The target was a bacterial ParE-like toxin domain-containing protein.

Target sequence (residues named without a prefix): MKHFTSPEFWKLYRTLPHSVKDLADKNFSLLKNNPRHPSLHMKKAGRYWSVRVGLHYRAVAVEVLSGLLWFWIGSHEDYNKLMG

Starting antibody Fv (heavy chain H: and light chain L:, each numbered sequentially): VH: QVQLLESGGKLVKPGGSLRLSCAASGFNINKFAMIWIRQAPGKGLEWISYIGILPSTKIYADSLMGRFTISRDNAKNSLYLQMNSLRTEDTAVYYCARGTVYYLDSDKDELNEQHWGQGTLVTVSS VL: DIVMTQSPLSLPVTPGEPASISCRSSQSLLAGGGDTFLEWYLQKPGQSPQLLIYLASNRASGVPDRFSGSGSGTDFTLKISRVEAEDAGVYYCMQNYDFPYTFGGGTKVEIK

The two are predicted to dock like this:
Amino acid sequence: MKHFTSPEFWKLYRTLPHSVKDLADKNFSLLKNNPRHPSLHMKKAGRYWSVRVGLHYRAVAVEVLSGLLWFWIGSHEDYNKLMG
Amino acid sequence: QVQLLESGGKLVKPGGSLRLSCAASGFNINKFAMIWIRQAPGKGLEWISYIGILPSTKIYADSLMGRFTISRDNAKNSLYLQMNSLRTEDTAVYYCARGTVYYLDSDKDELNEQHWGQGTLVTVSS
Amino acid sequence: DIVMTQSPLSLPVTPGEPASISCRSSQSLLAGGGDTFLEWYLQKPGQSPQLLIYLASNRASGVPDRFSGSGSGTDFTLKISRVEAEDAGVYYCMQNYDFPYTFGGGTKVEIK
Repeated sequence: MKHFTSPEFWKLYRTLPHSVKDLADKNFSLLKNNPRHPSLHMKKAGRYWSVRVGLHYRAVAVEVLSGLLWFWIGSHEDYNKLMG
Repeated sequence: QVQLLESGGKLVKPGGSLRLSCAASGFNINKFAMIWIRQAPGKGLEWISYIGILPSTKIYADSLMGRFTISRDNAKNSLYLQMNSLRTEDTAVYYCARGTVYYLDSDKDELNEQHWGQGTLVTVSS
Repeated sequence: DIVMTQSPLSLPVTPGEPASISCRSSQSLLAGGGDTFLEWYLQKPGQSPQLLIYLASNRASGVPDRFSGSGSGTDFTLKISRVEAEDAGVYYCMQNYDFPYTFGGGTKVEIK
């Protein structure tokens, strides 16, 4: 499974606290090596996939032909507003 | 094969309205950010509008002064630009484009591509 | 808005010789992860623009290795190691660091 990111994902990433950026980096490394790792808490909701980034953040992707395109990252609160 | 084809450009009078279309094939338009760019005759490129994967994410260049609206129709796999209160400075070739994506696996850079349509000419003149 | 300034405006080049195009941004395009959000495009005569370089230094699919991009922060360079006739056209840099996305004014490469 291939993973892609958008420029817009990285704009959101830049606004994150440094500690959350570090967790996001670790989680994307895990995603490539072991996508079923329990700490990812990978879920599908509608046409979106999400993973946890620590206790309070999530990253979101859509399915594309060859994999997942990650286009959003933010707080769990903002995730609920956007996906809810 | 990914393709984008713009249509709807024509001659209109100042104050008029026009809707541009961009038909996509080879990919699902709702899985990517989509962009309108324009180029006035003999001039450079100007980014003018963006619609995100989340369709509530719509962004416009300030130069448009709220006169244009971007949208897409997933069933027709098409992007639209509704242009109102047209001015002579809106005369341009209008391109649609699929936003760039980055492959996370560093050995596969041939999968990082952007596609532009051929453009459609809008002329605003008395 | 991030202003992108290109030089030269016009660049006549003899086939087989190198070419170099400069682009400067009014603020840094470097992100915390080390990536630089700059793209280069070529618009050949009568054609739509095509992507050459993304993230300042990565060649897009199908782009010959004679094209290379470099720079970080605010100063960027596109180099063509040996110019060919098909390289004629207008080159644009573009930043996708922040909205609104903005283009440089263009550099017209002409084959002498």

All structures and effects on binding described here were predicted by computation, and none was measured.

The first mutant, H:Tyr50Gly/H:Tyr103Ala, was superior to the starting design by the score and became the best design so far. In CDR-H2, H:Tyr50 had lain against Glu8 and hydrogen-bonded to it, and glycine gave up that contact. In CDR-H3, H:Tyr103 had covered Lys2 and Phe4 on the target's first strand, while alanine reached only Phe4. Lost contacts do not explain a gain, though removing a bulky ring at either site may have eased the fit.

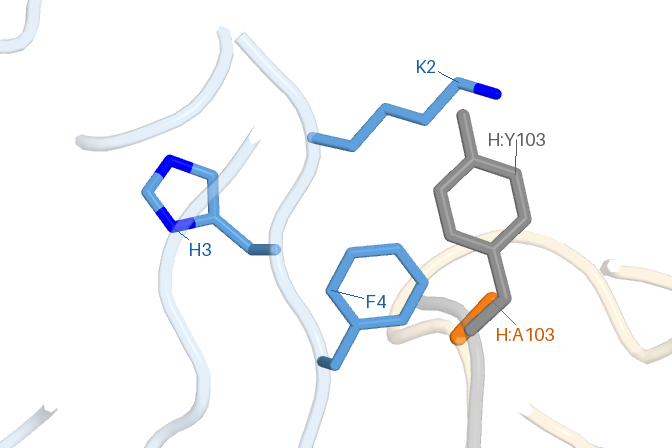
H:Tyr103Ala beside Lys2, His3 and Phe4, with the old side chain in gray, the new one in orange and target residues in blue. Only one of the repeated predictions is pictured each time, with dashes for its possible hydrogen bonds; the text counts only contacts that most of the models share.

Adding H:Ala33Pro/H:Tyr102Phe to that design was expected to hurt, and the pair was dropped. In CDR-H1, proline exchanged a faint contact with Glu8 for one with Pro7. In CDR-H3, phenylalanine preserved the backbone pairing with Thr5 and still rested on Ser6, Pro7 and Trp10. Elsewhere, L:Ala31 left Arg14 and L:Tyr101 lost its hydrogen bond to Glu8, so the cost may have come from a shift in the light chain's fit.

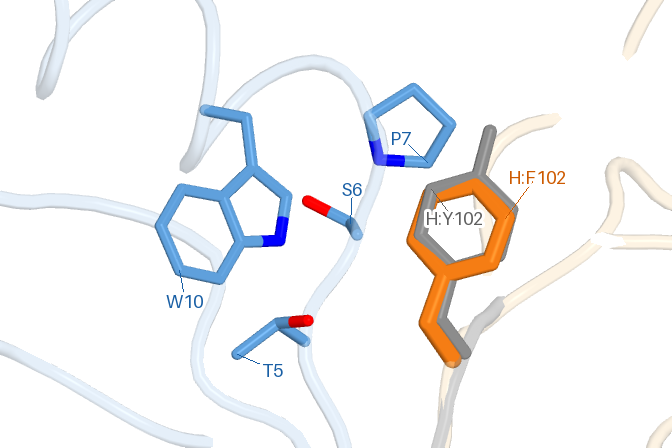
H:Tyr102Phe with target residues Thr5, Ser6, Pro7 and Trp10.

H:Asn30Ser/H:Phe32Tyr was about level with the best design so far and was not adopted. H:Asn30 in CDR-H1 had touched Arg47 and hydrogen-bonded to it through the backbone, whereas serine only grazed it. Tyrosine sat against Val64 and Leu69 as phenylalanine had, suggesting that this hydrophobic patch accepted either ring.

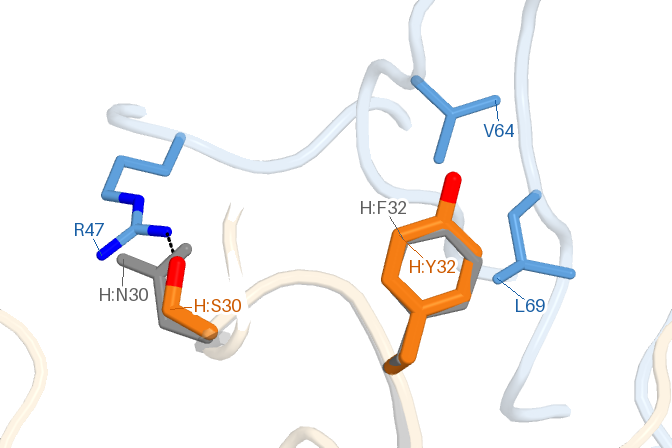
H:Asn30Ser/H:Phe32Tyr near the target's Arg47, Val64 and Leu69.

The calculation strongly disfavored H:Ala103Ile/L:Asp35Leu. H:Ala103 had touched Phe4, and L:Asp35 in CDR-L1 had lacked a stable partner on the target. The mutant could not be placed reliably, leaving its contacts unknown. A branched isoleucine may have crowded the strand, or the loss of aspartate may have unsettled CDR-L1.

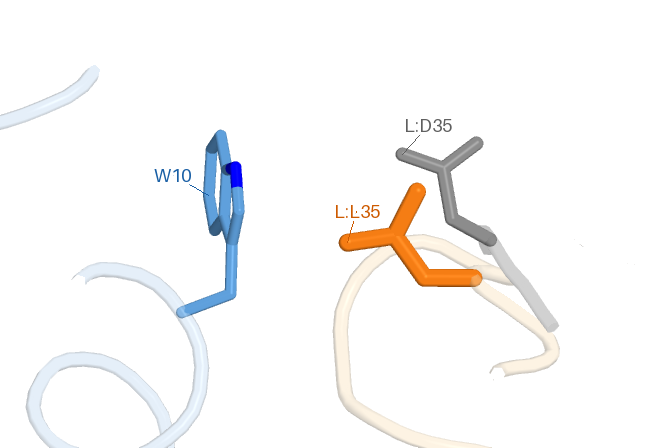
L:Asp35Leu near the target's Trp10, with the mutant superimposed on the earlier design's pose.

H:Phe32Ile/L:Asn96Asp was far inferior by the score and gave no trustworthy model of the complex. H:Phe32 had covered Val64 and Leu69, and L:Asn96 in CDR-L3 had lain against Pro7. Isoleucine lacks the ring's broad face, and aspartate would bring a charge next to a nonpolar proline. Either could have been responsible.

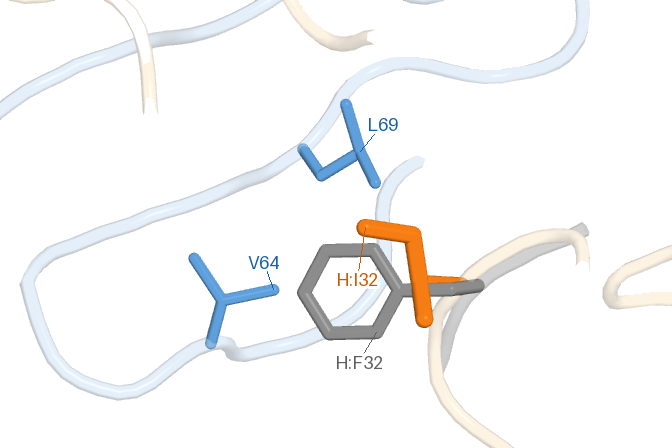
H:Phe32Ile beside Val64 and Leu69 of the target.

With H:Asp105Ser/L:Phe99Tyr, the score was essentially unchanged, and the best design so far stood. Serine in CDR-H3 gave up the aspartate's contact with Lys32. In CDR-L3, tyrosine stayed against Lys11 and formed a hydrogen bond to Glu8, which phenylalanine had only touched. Meanwhile L:Tyr101 lost its bond to Glu8 and H:Asp109 gained one to Ser66, so the gains and losses may have cancelled.

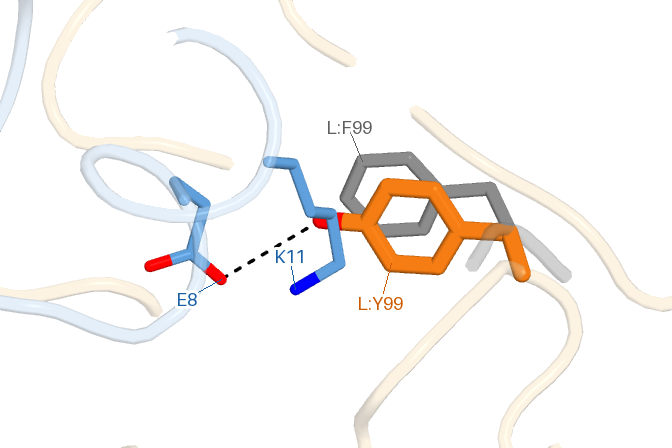
L:Phe99Tyr with the target's Glu8 and Lys11.

H:Leu104Ile/L:Asp98Tyr was expected to hurt greatly. H:Leu104 in CDR-H3 had paired its backbone with that of His3 while nestling among His3, Thr5 and Phe28, and L:Asp98 in CDR-L3 had formed a salt bridge with Lys11. No dependable arrangement emerged for the mutant. Branching closer to the backbone may have disturbed the pairing, and tyrosine could not supply the charge for the salt bridge.

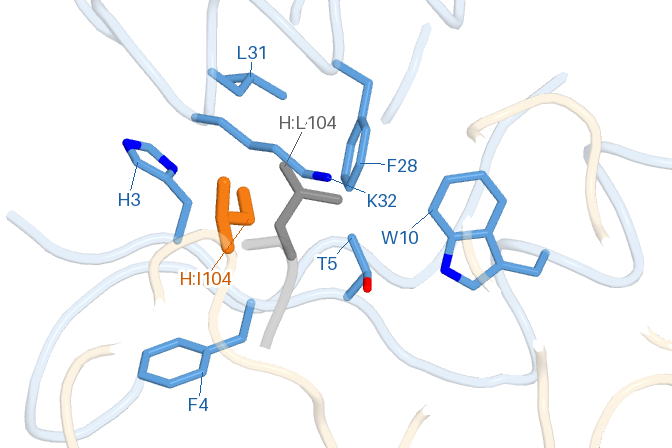
H:Leu104Ile among target residues including His3, Thr5, Phe28 and Lys32.

H:Tyr102Arg/L:Tyr101Val was heavily disfavored by the calculation, and its position on the target was uncertain. H:Tyr102 had paired with the Thr5 backbone and leaned on Ser6, Pro7 and Trp10, a surface that probably suited a flat ring better than a flexible, charged side chain. Valine in CDR-L3 also removed the hydroxyl that could bond to Glu8.

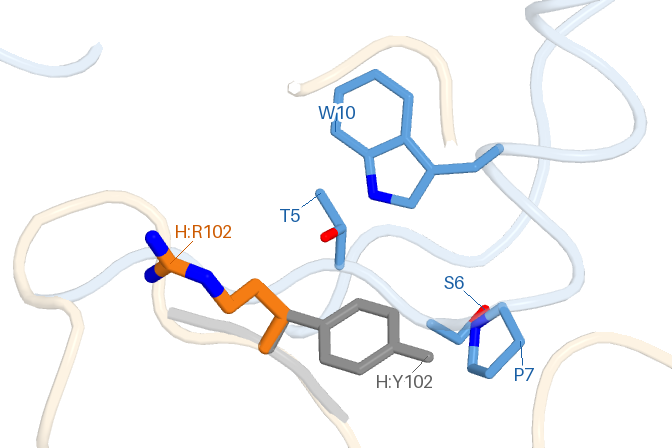
H:Tyr102Arg alongside the target's Thr5, Ser6, Pro7 and Trp10.

By the score, H:Asn30Glu/H:Asp109Val was inferior to the best design so far. Glutamate retained the backbone hydrogen bond to Arg47 but no longer lay closely against that residue. In CDR-H3, valine kept the contact with Phe4 and lost the aspartate's salt bridge to Lys2. The missing charge pair was a plausible cause, although neither change was tested alone.

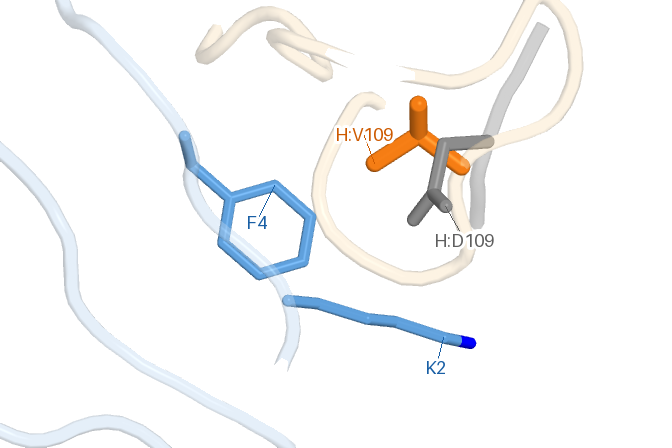
H:Asp109Val next to Lys2 and Phe4 of the target.

H:Lys31Asn/H:Tyr102Leu came out far inferior by the score, with no reliable binding geometry. H:Lys31 in CDR-H1 had reached the backbone of Glu63 with a hydrogen bond, a distance the shorter asparagine might not span. Leucine kept H:102 hydrophobic but removed its ring from Pro7 and Trp10. Together with the arginine mutant, this suggested a need for an aromatic residue there.

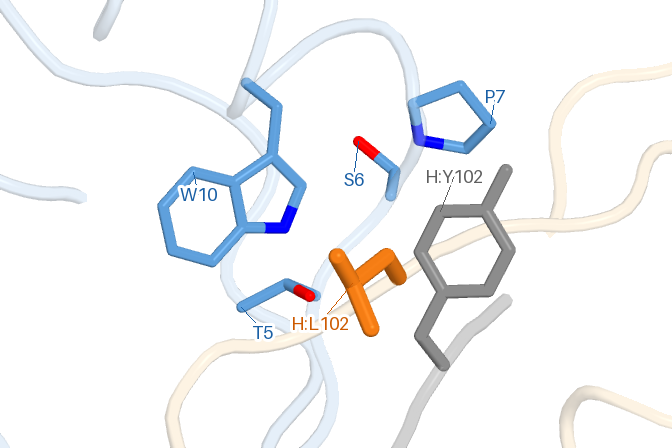
H:Tyr102Leu superimposed on the earlier design's pose, with the target's Thr5, Ser6, Pro7 and Trp10.

H:Lys31Pro/L:Ala31Gly was expected neither to help nor to hurt, and was not carried forward. Proline traded the hydrogen bond to Glu63 for nonpolar contact with Val62 and Val64, which may have compensated. In CDR-L1, glycine only skimmed Arg14, where alanine had rested against it. H:Ile53 also lost touch with Leu69.

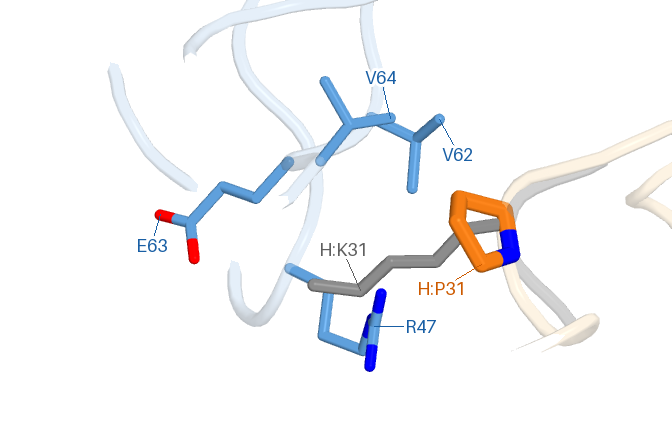
H:Lys31Pro with target residues Arg47, Val62, Glu63 and Val64.

The calculation disfavored H:Asp109Phe/L:Asn96Arg by a wide margin. Phenylalanine forfeited the salt bridge and, despite its size, made only glancing contact with Lys2 and Phe4. Arginine still touched Pro7, as asparagine had, but brought bulk and charge to that nonpolar spot. The result agreed with earlier mutants at both positions without showing which mattered more.

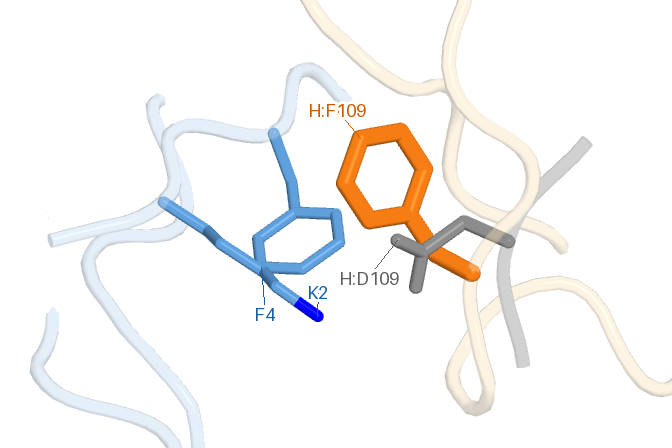
H:Asp109Phe near the target's Lys2 and Phe4.

H:Asp105Glu/L:Tyr101Asn made no appreciable difference to the score and was set aside. Glutamate conserved the negative charge and the contact with Lys32, and the H:Tyr102 backbone gained a hydrogen bond to Thr5. The short asparagine lost the tyrosine's bond to Glu8 and found no other partner, so that bond appeared dispensable in this setting.

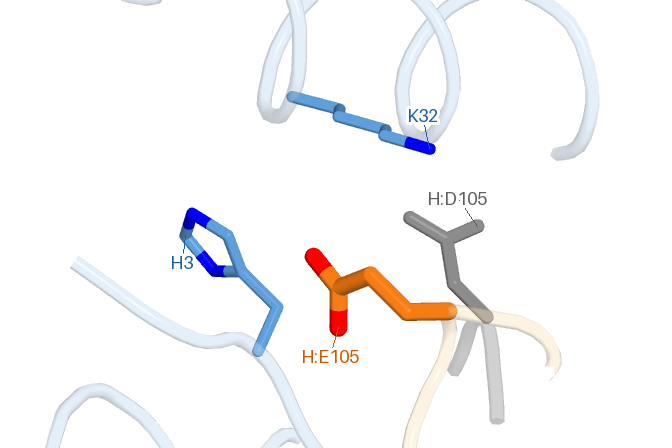
H:Asp105Glu with His3 and Lys32 of the target.

H:Thr100Pro/L:Phe37Asn was expected to hurt. In CDR-H3, proline settled against Pro7, which threonine had only brushed. In CDR-L1, L:Phe37 had lain against Trp10, whereas asparagine hardly reached Trp10 or Pro7. Close contact also lapsed between H:Lys31 and Glu63 and between H:Ile53 and Leu69. Either the lost aromatic contact or a proline constraint on CDR-H3 could account for the result.

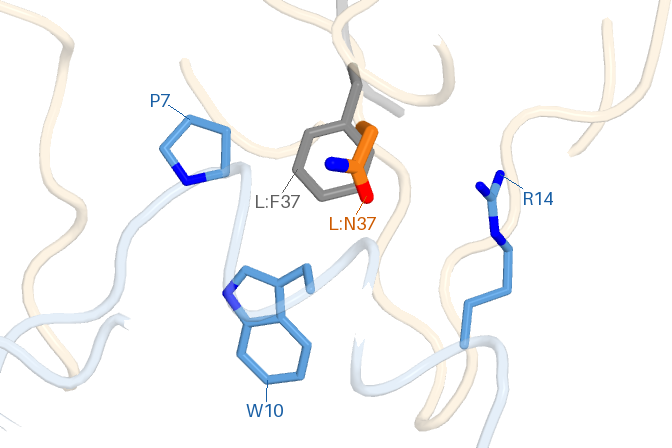
L:Phe37Asn beside target residues Pro7, Trp10 and Arg14.

H:Thr57Lys/L:Ala31Gln was favored by the calculation, and both changes joined the best design so far. Alanine had touched only Arg14, but glutamine extended along Trp10, Tyr13 and Arg14 on the target helix and hydrogen-bonded to Arg14. Neither residue at H:57 in CDR-H2 made lasting contact. Elsewhere, H:Lys31 gained Val62 and H:Pro55 gained Leu82, while H:Asn30 lost its bond to Arg47 and H:Ile53 left Val62 and Leu69. Glutamine's reach and polar tip offered the most direct explanation, but an indirect contribution from the lysine could not be excluded.

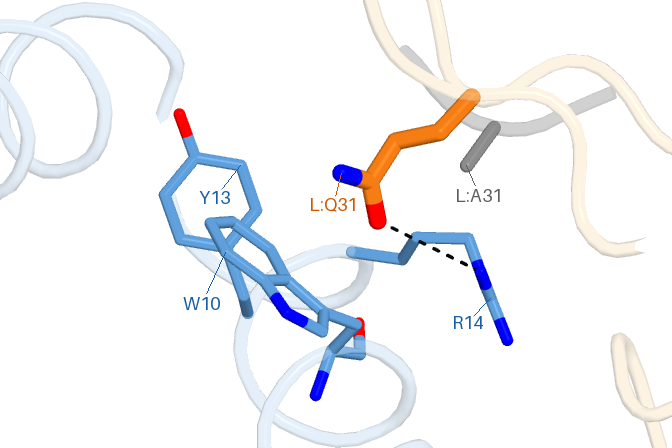
L:Ala31Gln with the target's Trp10, Tyr13 and Arg14.

Against this updated design, H:Phe32Tyr/H:Thr100Pro was inferior by the score and was not kept. Tyrosine again preserved the contacts with Val64 and Leu69, and proline again pressed closer to Pro7 than threonine had. H:Ile53 regained Val62 and H:Val101 reached Phe4, but H:Tyr102 came away from Trp10, H:Leu54 from Tyr48 and H:Pro55 from Leu82. Suspicion fell on the proline, since both mutants containing it were disfavored and H:Phe32Tyr had been tolerated in another pair.

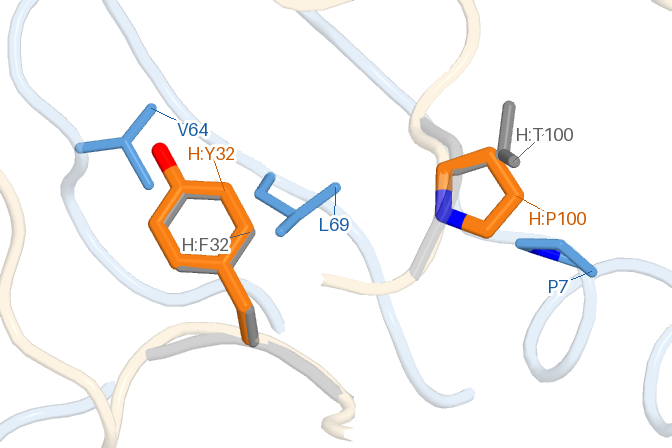
H:Phe32Tyr/H:Thr100Pro near Pro7, Val64 and Leu69 of the target.

The best design overall carried H:Tyr50Gly/H:Thr57Lys/H:Tyr103Ala/L:Ala31Gln. It was far superior to the starting design by the score, and its interface was predicted with confidence.

Its sequence: VH: QVQLLESGGKLVKPGGSLRLSCAASGFNINKFAMIWIRQAPGKGLEWISGIGILPSKKIYADSLMGRFTISRDNAKNSLYLQMNSLRTEDTAVYYCARGTVYALDSDKDELNEQHWGQGTLVTVSS VL: DIVMTQSPLSLPVTPGEPASISCRSSQSLLQGGGDTFLEWYLQKPGQSPQLLIYLASNRASGVPDRFSGSGSGTDFTLKISRVEAEDAGVYYCMQNYDFPYTFGGGTKVEIK

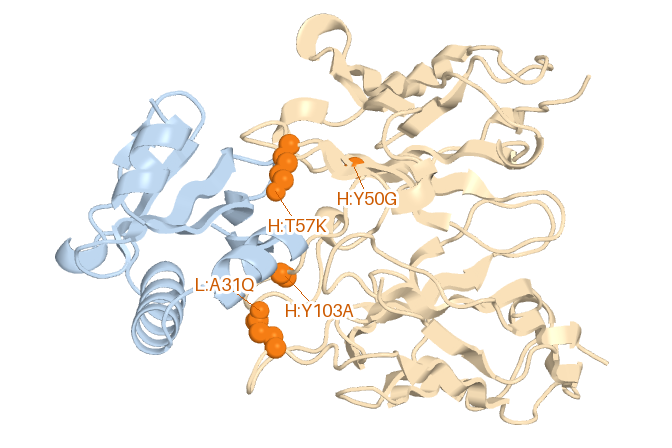
The whole final complex, with the target in pale blue, the binder in pale orange and side chains that differ from the start as orange spheres.

The predictions favored a binder whose CDR-H3 ran along the target's first strand, pairing backbones at Thr5 and His3. The preferred loop had an aromatic ring at H:102 against Pro7 and Trp10, a small residue at H:103, leucine at H:104 near Phe28, and aspartate at H:109 opposite Lys2. On the adjoining helix, the favored design offered neutral L:Asn96 to Pro7, aromatic L:Phe37 to Trp10 and the longer, polar L:Gln31 to Tyr13 and Arg14. A ring at H:32 covered Val64 and Leu69, while nonpolar H:Ile53 and H:Leu54, which were never varied, met the patch around Phe71.

The calculation tolerated the tested changes at H:105 and L:99, as well as loss of the Glu8 hydrogen bond from H:50 or, with asparagine, from L:101. It disfavored mutants with a nonaromatic residue at H:32, H:102 or L:37, isoleucine at H:103 or H:104, proline at H:100, a hydrophobic residue at H:109, or a charge at L:96. Because the changes always came in pairs, each of these single-position preferences remained an inference.